# Editing an antibody Fv against Spi-C

The target was the transcription factor Spi-C: LPSSFPMTGKKIRLFQFLFEMLEDPRMASFISWVKPSAGIFQFSAQNKDELARIWGQFKGNKKVMTYQKLSRALRTYSRTGEITKVKRKLTYQFSLVVLRSL

The starting Fv, numbered sequentially along each chain, was: VH: EVKLVESGGGLVAPGGSLKLSCAASGFTISTYLMSWVRQTPEKRLEWVAYISGGSGETYYPDTVKGRFTISRDNAKNTLYLQMSSLKSEDTAIYYCIRIDRNDNYWGQGTTLTVSS VL: DVLMTQTPLSLPVSLGDQASISCRSSQTLKFLGGQALLEWYLQKPGQSPKLLIYRASNRASGVPDRFSGSGSGTDFTLKISRVEAEDLGVYYCFQLDILPFTFGGGTKLEIK

Here is the predicted structure of the unmutated complex.
Amino acid sequence: LPSSFPMTGKKIRLFQFLFEMLEDPRMASFISWVKPSAGIFQFSAQNKDELARIWGQFKGNKKVMTYQKLSRALRTYSRTGEITKVKRKLTYQFSLVVLRSL
Amino acid sequence: EVKLVESGGGLVAPGGSLKLSCAASGFTISTYLMSWVRQTPEKRLEWVAYISGGSGETYYPDTVKGRFTISRDNAKNTLYLQMSSLKSEDTAIYYCIRIDRNDNYWGQGTTLTVSS
Amino acid sequence: DVLMTQTPLSLPVSLGDQASISCRSSQTLKFLGGQALLEWYLQKPGQSPKLLIYRASNRASGVPDRFSGSGSGTDFTLKISRVEAEDLGVYYCFQLDILPFTFGGGTKLEIK
């Protein structure tokens, strides 16, 4: 069962990073809103590996982050109810609590 | 022109069942986060159920868990609340809600009365 | 469950007065991006509730700037700088930080 989403500490969560990218026009070729009012967004098929690499570098990973690893993290969020997969390629939705926090 | 219209309320005996409907227009219900909130005769507001958009995951407080089920029929663009094992404390106006990032849309409500 | 306690229960005012309504949570409401997930609603007579404030201090669409929200942790306040007749009704705070989501008991804003 989902609980509150803590914002303590220095580290940014994946959903915060994705939101920052969604709101940055320079990142439009990597990720974009499908329906911002509902919190639905989509990764670029062409550039998703580059976005994953940027996330990995932002996090401070020593090994290169792949989209496959990023998608495993997204599936984990789906189990916790933070981000869910929708029936459309590369398309996801922020949960209620996450959406209202952003 | 988002519109939500609840229906199906009425008088039910304790232990009974009832299904509320919420017809949505001006938007596609399947893509939005939806909720039910009730208002008791004492004017207290209580969250009752929430359903996520695409995934359809559902959440309930313990007071109704196991007795109430939120669902939707995307073909009819309608949200439902199936209620069973009804108790007198379930008497309330039931509101259907679409939840946006920075706003909410509420229906007008439908009244359930649970009385012997 | 998180208990949301509103004070006062009834707030009589004259039109044009400033009004202040308090909401206290039984647990610290953690903020995401620096803001607690705390909302304020107004229910005018005969109407369904309407969102006024989200994330403690952000006005919903169409809400006049005489409404302001503030607070963090366990203590939250809604202020109305100059009460108008259309502001009368019952005000509710609501937290969606910790399941189950819970409302305050309400504060009735009414004319003296």

All structures and effects on binding described here were computed, not measured.

## The VL loops and the rim of the site

VL p.Asp97Ser/p.Leu99Met left the Fv an equally good binder in the prediction. Neither CDR-L3 position touched the target steadily before or after, so removing a charge and exchanging a hydrophobic side chain probably had little to act on. VL Leu32 picked up target Arg13, but the starting Fv remained the working design.

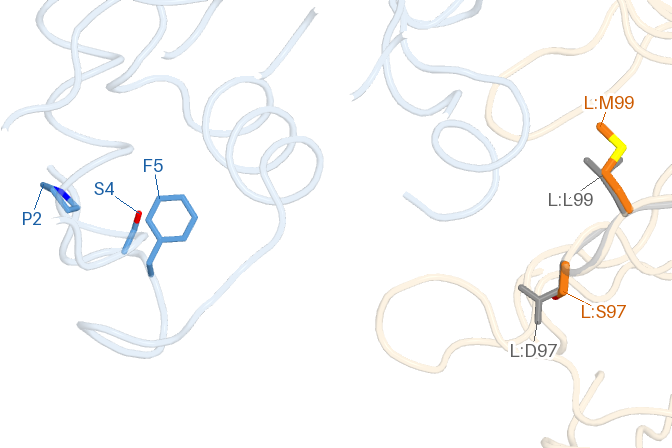
VL p.Asp97Ser/p.Leu99Met near target Pro2, Ser4 and Phe5, with old side chains gray, new ones orange and target residues blue. Only one of the repeated predictions is pictured each time, with dashes for its possible hydrogen bonds; the text goes by what most predictions agree on, which may be fewer bonds.

With VH p.Tyr59Trp/p.Asp103Ser and VL p.Leu37Ile in place, predicted binding stayed level. VH position 59 still only grazed target Gly81. VH Ser103 kept the hydrogen bond to target Arg100, which used the binder's backbone and so plausibly needed no acidic side chain. VL Ile37 added target Arg100 to its packing against Val97 and Ser101, while neighboring contacts came and went. The edits were not kept.

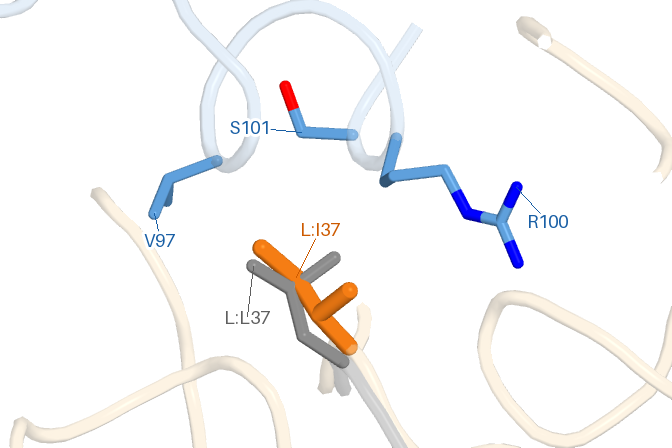
VL p.Leu37Ile with target Val97, Arg100 and Ser101.

The variant with VH p.Tyr59Trp and VL p.Leu32Trp was predicted to keep the working design's affinity. The larger ring at VL position 32, in CDR-L1, reached target Arg13 as well as Phe15, while VH Trp59 made no lasting contact. Extra contact did not amount to an advantage, and both edits were dropped.

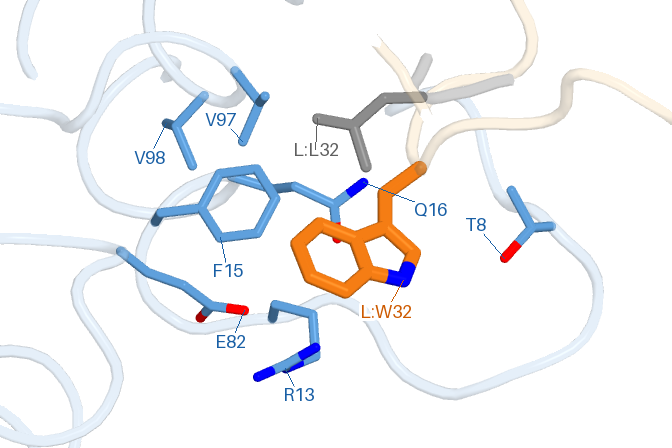
VL p.Leu32Trp with target residues including Arg13, Phe15 and Gln16.

VH p.Tyr59Phe with VL p.Asp97Asn made predicted binding no different. VH Phe59 gave up the faint touch on target Gly81, and VL Asn97 stayed clear of the target, as aspartate had. Both positions appeared peripheral, and the working design was unchanged.

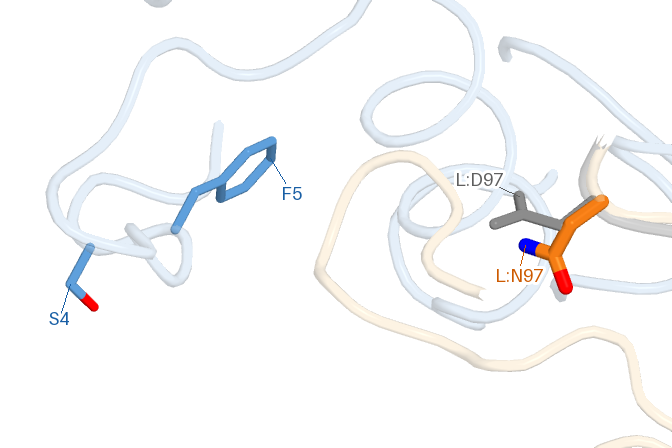
VL p.Asp97Asn near target Ser4 and Phe5.

## Around target Ser37, Leu96 and Arg100

VH p.Ser55Asn/p.Arg101Asn left the Fv a far weaker predicted binder and was rejected. VH Ser55 had rested on target Thr84. VH Arg101, in CDR-H3, had lain against target Phe19 and Leu99 and shared a main-chain hydrogen bond with Ser37. Asparagine lacks arginine's long aliphatic stem, so lost packing was a plausible cause. However, the variant could not be placed reliably on the target, and neither edit was tested alone.

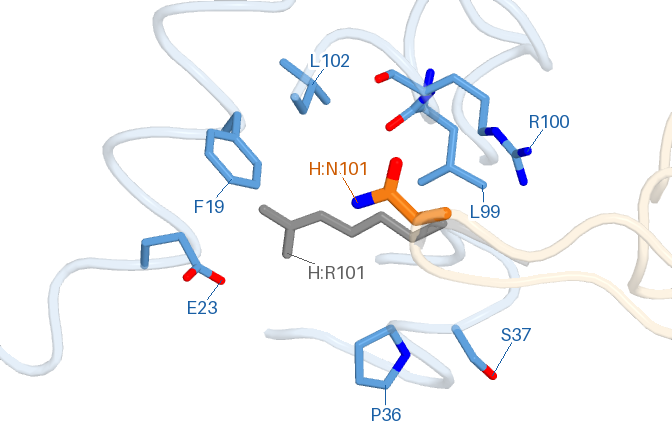
VH p.Arg101Asn laid onto the earlier design's pose, with target residues including Phe19, Glu23, Ser37 and Leu99.

With VH p.Tyr32Asn/p.Asn104Ala and VL p.Arg55Lys in place, modelled binding held level. VH Tyr32 had covered target Lys35, Ser37 and Ala38 and hydrogen-bonded to Ser37, whereas asparagine only bonded to Lys35. VH Ala104 lost the hydrogen bond to target Arg100, and VL Lys55 bonded to the backbone of target Ser101 instead of Arg100. New contacts from VH Arg101 to target Arg100 and Leu102 may have compensated. None of the edits was retained.

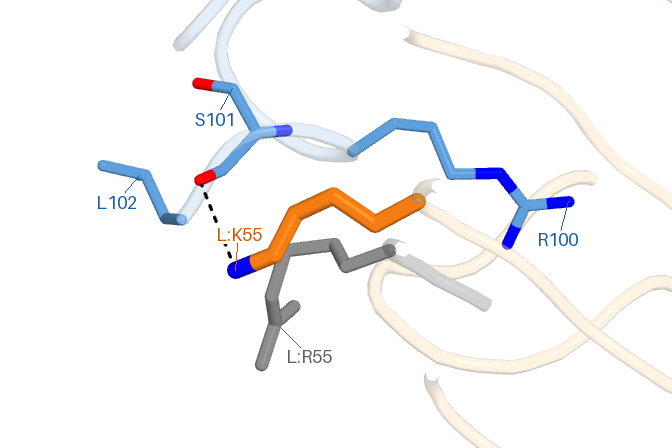
VL p.Arg55Lys with target Arg100, Ser101 and Leu102.

The VL p.Phe31Thr/p.Leu99His variant was expected to match the working design's affinity. Neither position engaged the target consistently with either side chain, which probably explained why polar replacements were tolerated. VH Tyr50 lost its bond to the backbone of target Leu96, and VL Phe101 its packing on target Val97, at no evident cost. This variant was also set aside.

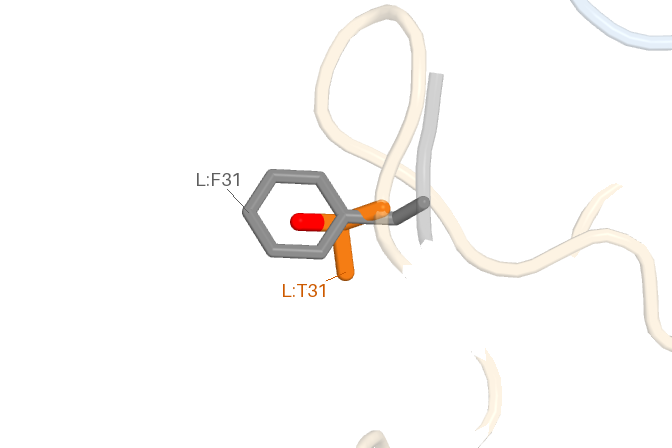
VL p.Phe31Thr, with no target residue close enough to be drawn.

VL p.Phe101Trp made no appreciable difference to computed binding and was not adopted. The CDR-L3 phenylalanine had packed against target Leu96 and Val97, but the Fv now settled in a different pose, with tryptophan on target Pro25. The tie therefore said little about how the larger ring suited the original site.

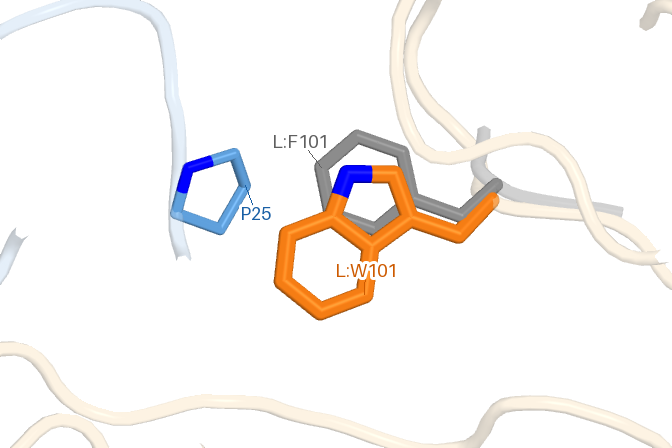
VL p.Phe101Trp with target Pro25, the old binder laid onto the new pose.

VH p.Ile99Asp with VL p.Leu96Trp left a much weaker binder in the prediction and was discarded. Both original side chains had packed against target Leu96 and Arg100. Aspartate would put a charge beside a hydrophobic side chain, and tryptophan could crowd the same space. With no dependable pose for the variant, either explanation remained an inference.

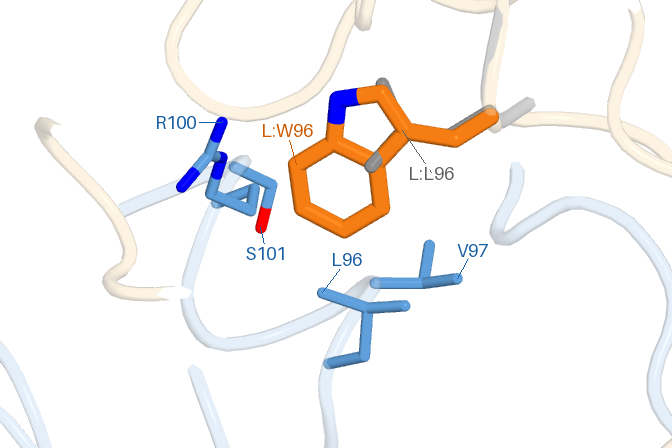
VL p.Leu96Trp laid onto the earlier design's pose, with target Leu96, Val97, Arg100 and Ser101.

## The VH loops near target Lys35 and Gln93

With VH p.Ser52Gln/p.Gly54His in place, predicted binding rose. In CDR-H2, VH Ser52 had made no regular contact, and the longer glutamine reached target Ser95. VH His54 preserved glycine's backbone hydrogen bond to target Gln93 and added a ring against Ile40 and Val86. Meanwhile, VH Thr31 traded packing on target Ile40 for Lys35, and contacts around target Arg100 rearranged. Covering more surface probably helped, though the credit could not be divided. This variant became the working design.

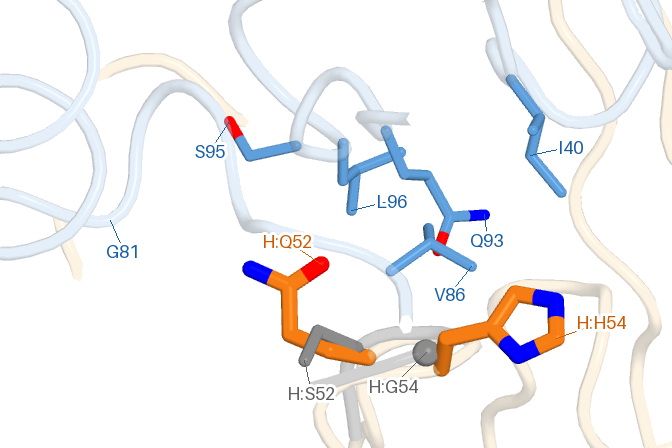
VH p.Ser52Gln/p.Gly54His with target residues including Ile40, Val86, Gln93 and Ser95.

The VH p.Thr31Asp variant was predicted to gain affinity. Threonine, in CDR-H1, had packed on target Lys35 and hydrogen-bonded through its backbone to Gln93. Aspartate kept both interactions, formed a salt bridge with Lys35 and restored packing on target Ile40. VL Arg55 also regained its bond to the backbone of target Arg100. This edit was made alone, so the gain belonged to it, most likely through charge pairing. It joined the working design.

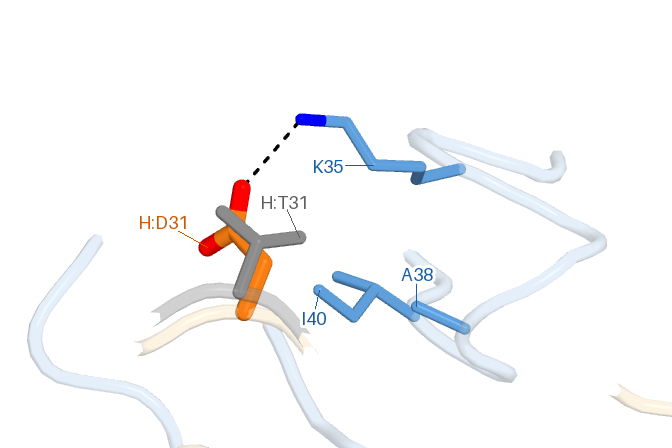
VH p.Thr31Asp with target Lys35, Ala38 and Ile40.

VH p.Asp31Glu/p.Arg98His made modelled binding weaker. VH Glu31 reproduced aspartate's contacts, including the salt bridge to target Lys35, and VH His98 lost only arginine's marginal touch on target Ser37. The contacts did not explain the decline. A more flexible acid or poorer support for CDR-H3 might have contributed. The working design kept VH Asp31 and Arg98.

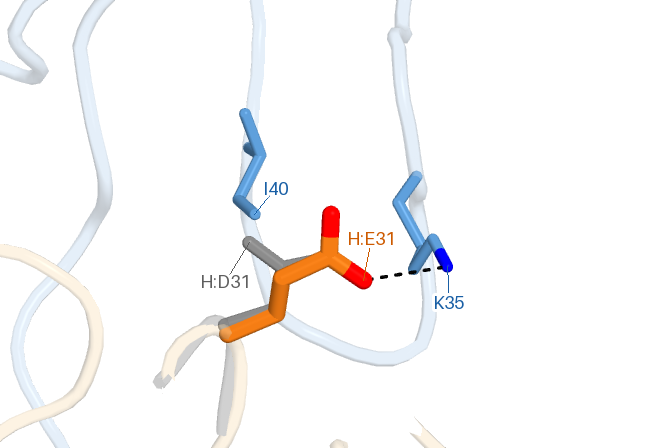
VH p.Asp31Glu with target Lys35 and Ile40.

## Along the target helix from Leu96 to Ser101

VH p.Ile99Leu with VL p.Phe31Tyr/p.Phe101Trp left the Fv a stronger predicted binder. VH Leu99 packed on target Leu96, as isoleucine had. VL Phe31, once out of contact, had by now come to lie on target Val97, Val98 and Ser101, and tyrosine did the same. VL Trp101 touched target Val97 but not Leu96, while VH Tyr50 and VL Leu96 also lost packing on the helix.

The contacts offered no clear reason for the gain, although a subtly better hydrophobic fit was possible. Tryptophan alone had only tied in an earlier design, and no single edit could be credited here. All three entered the working design.

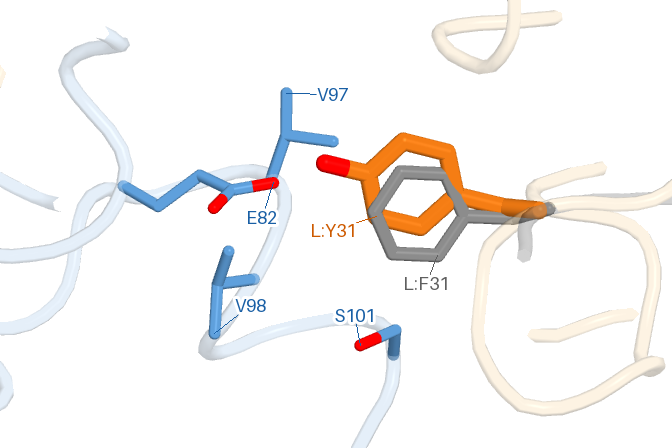
VL p.Phe31Tyr with target Glu82, Val97, Val98 and Ser101.

With VL p.Gly33Leu in place, predicted binding stayed about the same. Leucine reached target Gln16 from a CDR-L1 position that had made no steady contact, but VL Trp101 slipped off target Val97. The changes may have offset each other, and glycine was retained.

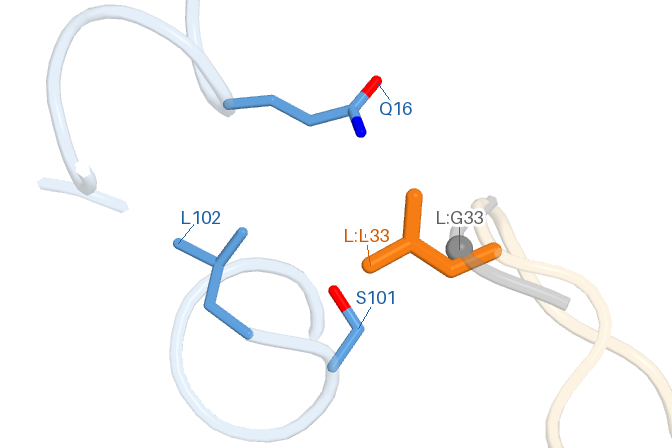
VL p.Gly33Leu with target Gln16, Ser101 and Leu102.

The VH p.Tyr32Thr/p.Leu99Gly variant was predicted to lose affinity and was rejected. VH Thr32 merely brushed target Ala38 and Gln93, giving up tyrosine's packing and its hydrogen bond to target Ser37. VH Gly99 had no side chain to press on target Leu96. Because an earlier variant had tolerated asparagine at VH position 32, the emptied position 99 was the likelier cause, though the edits were not separated.

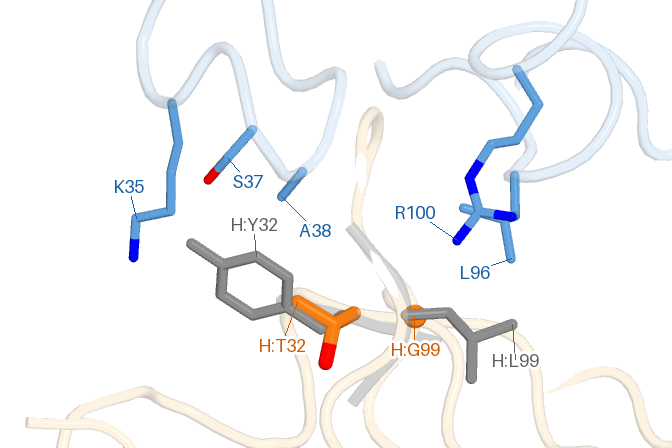
VH p.Tyr32Thr/p.Leu99Gly with target Lys35, Ser37, Ala38, Leu96 and Arg100.

## What Spi-C wants from a binder

The best design carried VH p.Thr31Asp/p.Ser52Gln/p.Gly54His/p.Ile99Leu and VL p.Phe31Tyr/p.Phe101Trp. It was predicted to bind far better than the starting Fv, with a confidently modelled interface.

Its sequence was: VH: EVKLVESGGGLVAPGGSLKLSCAASGFTISDYLMSWVRQTPEKRLEWVAYIQGHSGETYYPDTVKGRFTISRDNAKNTLYLQMSSLKSEDTAIYYCIRLDRNDNYWGQGTTLTVSS VL: DVLMTQTPLSLPVSLGDQASISCRSSQTLKYLGGQALLEWYLQKPGQSPKLLIYRASNRASGVPDRFSGSGSGTDFTLKISRVEAEDLGVYYCFQLDILPWTFGGGTKLEIK

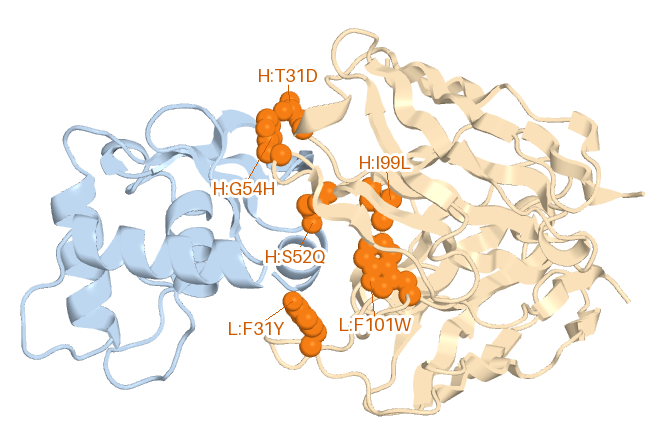
The whole final complex, with the target pale blue, the binder pale orange and side chains that differ from the start as orange spheres.

The predictions favored aspartate at VH position 31, facing target Lys35, the only gain traced to a single edit. Nearby, they favored VH Gln52 and His54 as a pair, reaching target Ser95 and Val86 while preserving the backbone bond to Gln93.

Along the target helix, they favored hydrophobic cover: VH Leu33 and Leu99 on target Leu96, and VL Tyr31, Leu37 and Trp101 around target Val97. Target Arg100 was held by a salt bridge from VL Glu39 and hydrogen bonds from CDR-H3 and VL Arg55. The long side chain of VH Arg101 lay on target Phe19 and Leu99 and, in the best design, paired with target Glu23.

The predictions argued against shortening VH Arg101, putting a charge or glycine at VH position 99, enlarging VL Leu96 or replacing VH Arg98, though each warning came from paired edits. Changes at VH position 59 and VL positions 32, 33, 97 and 99 offered no predicted benefit, even when they added contact.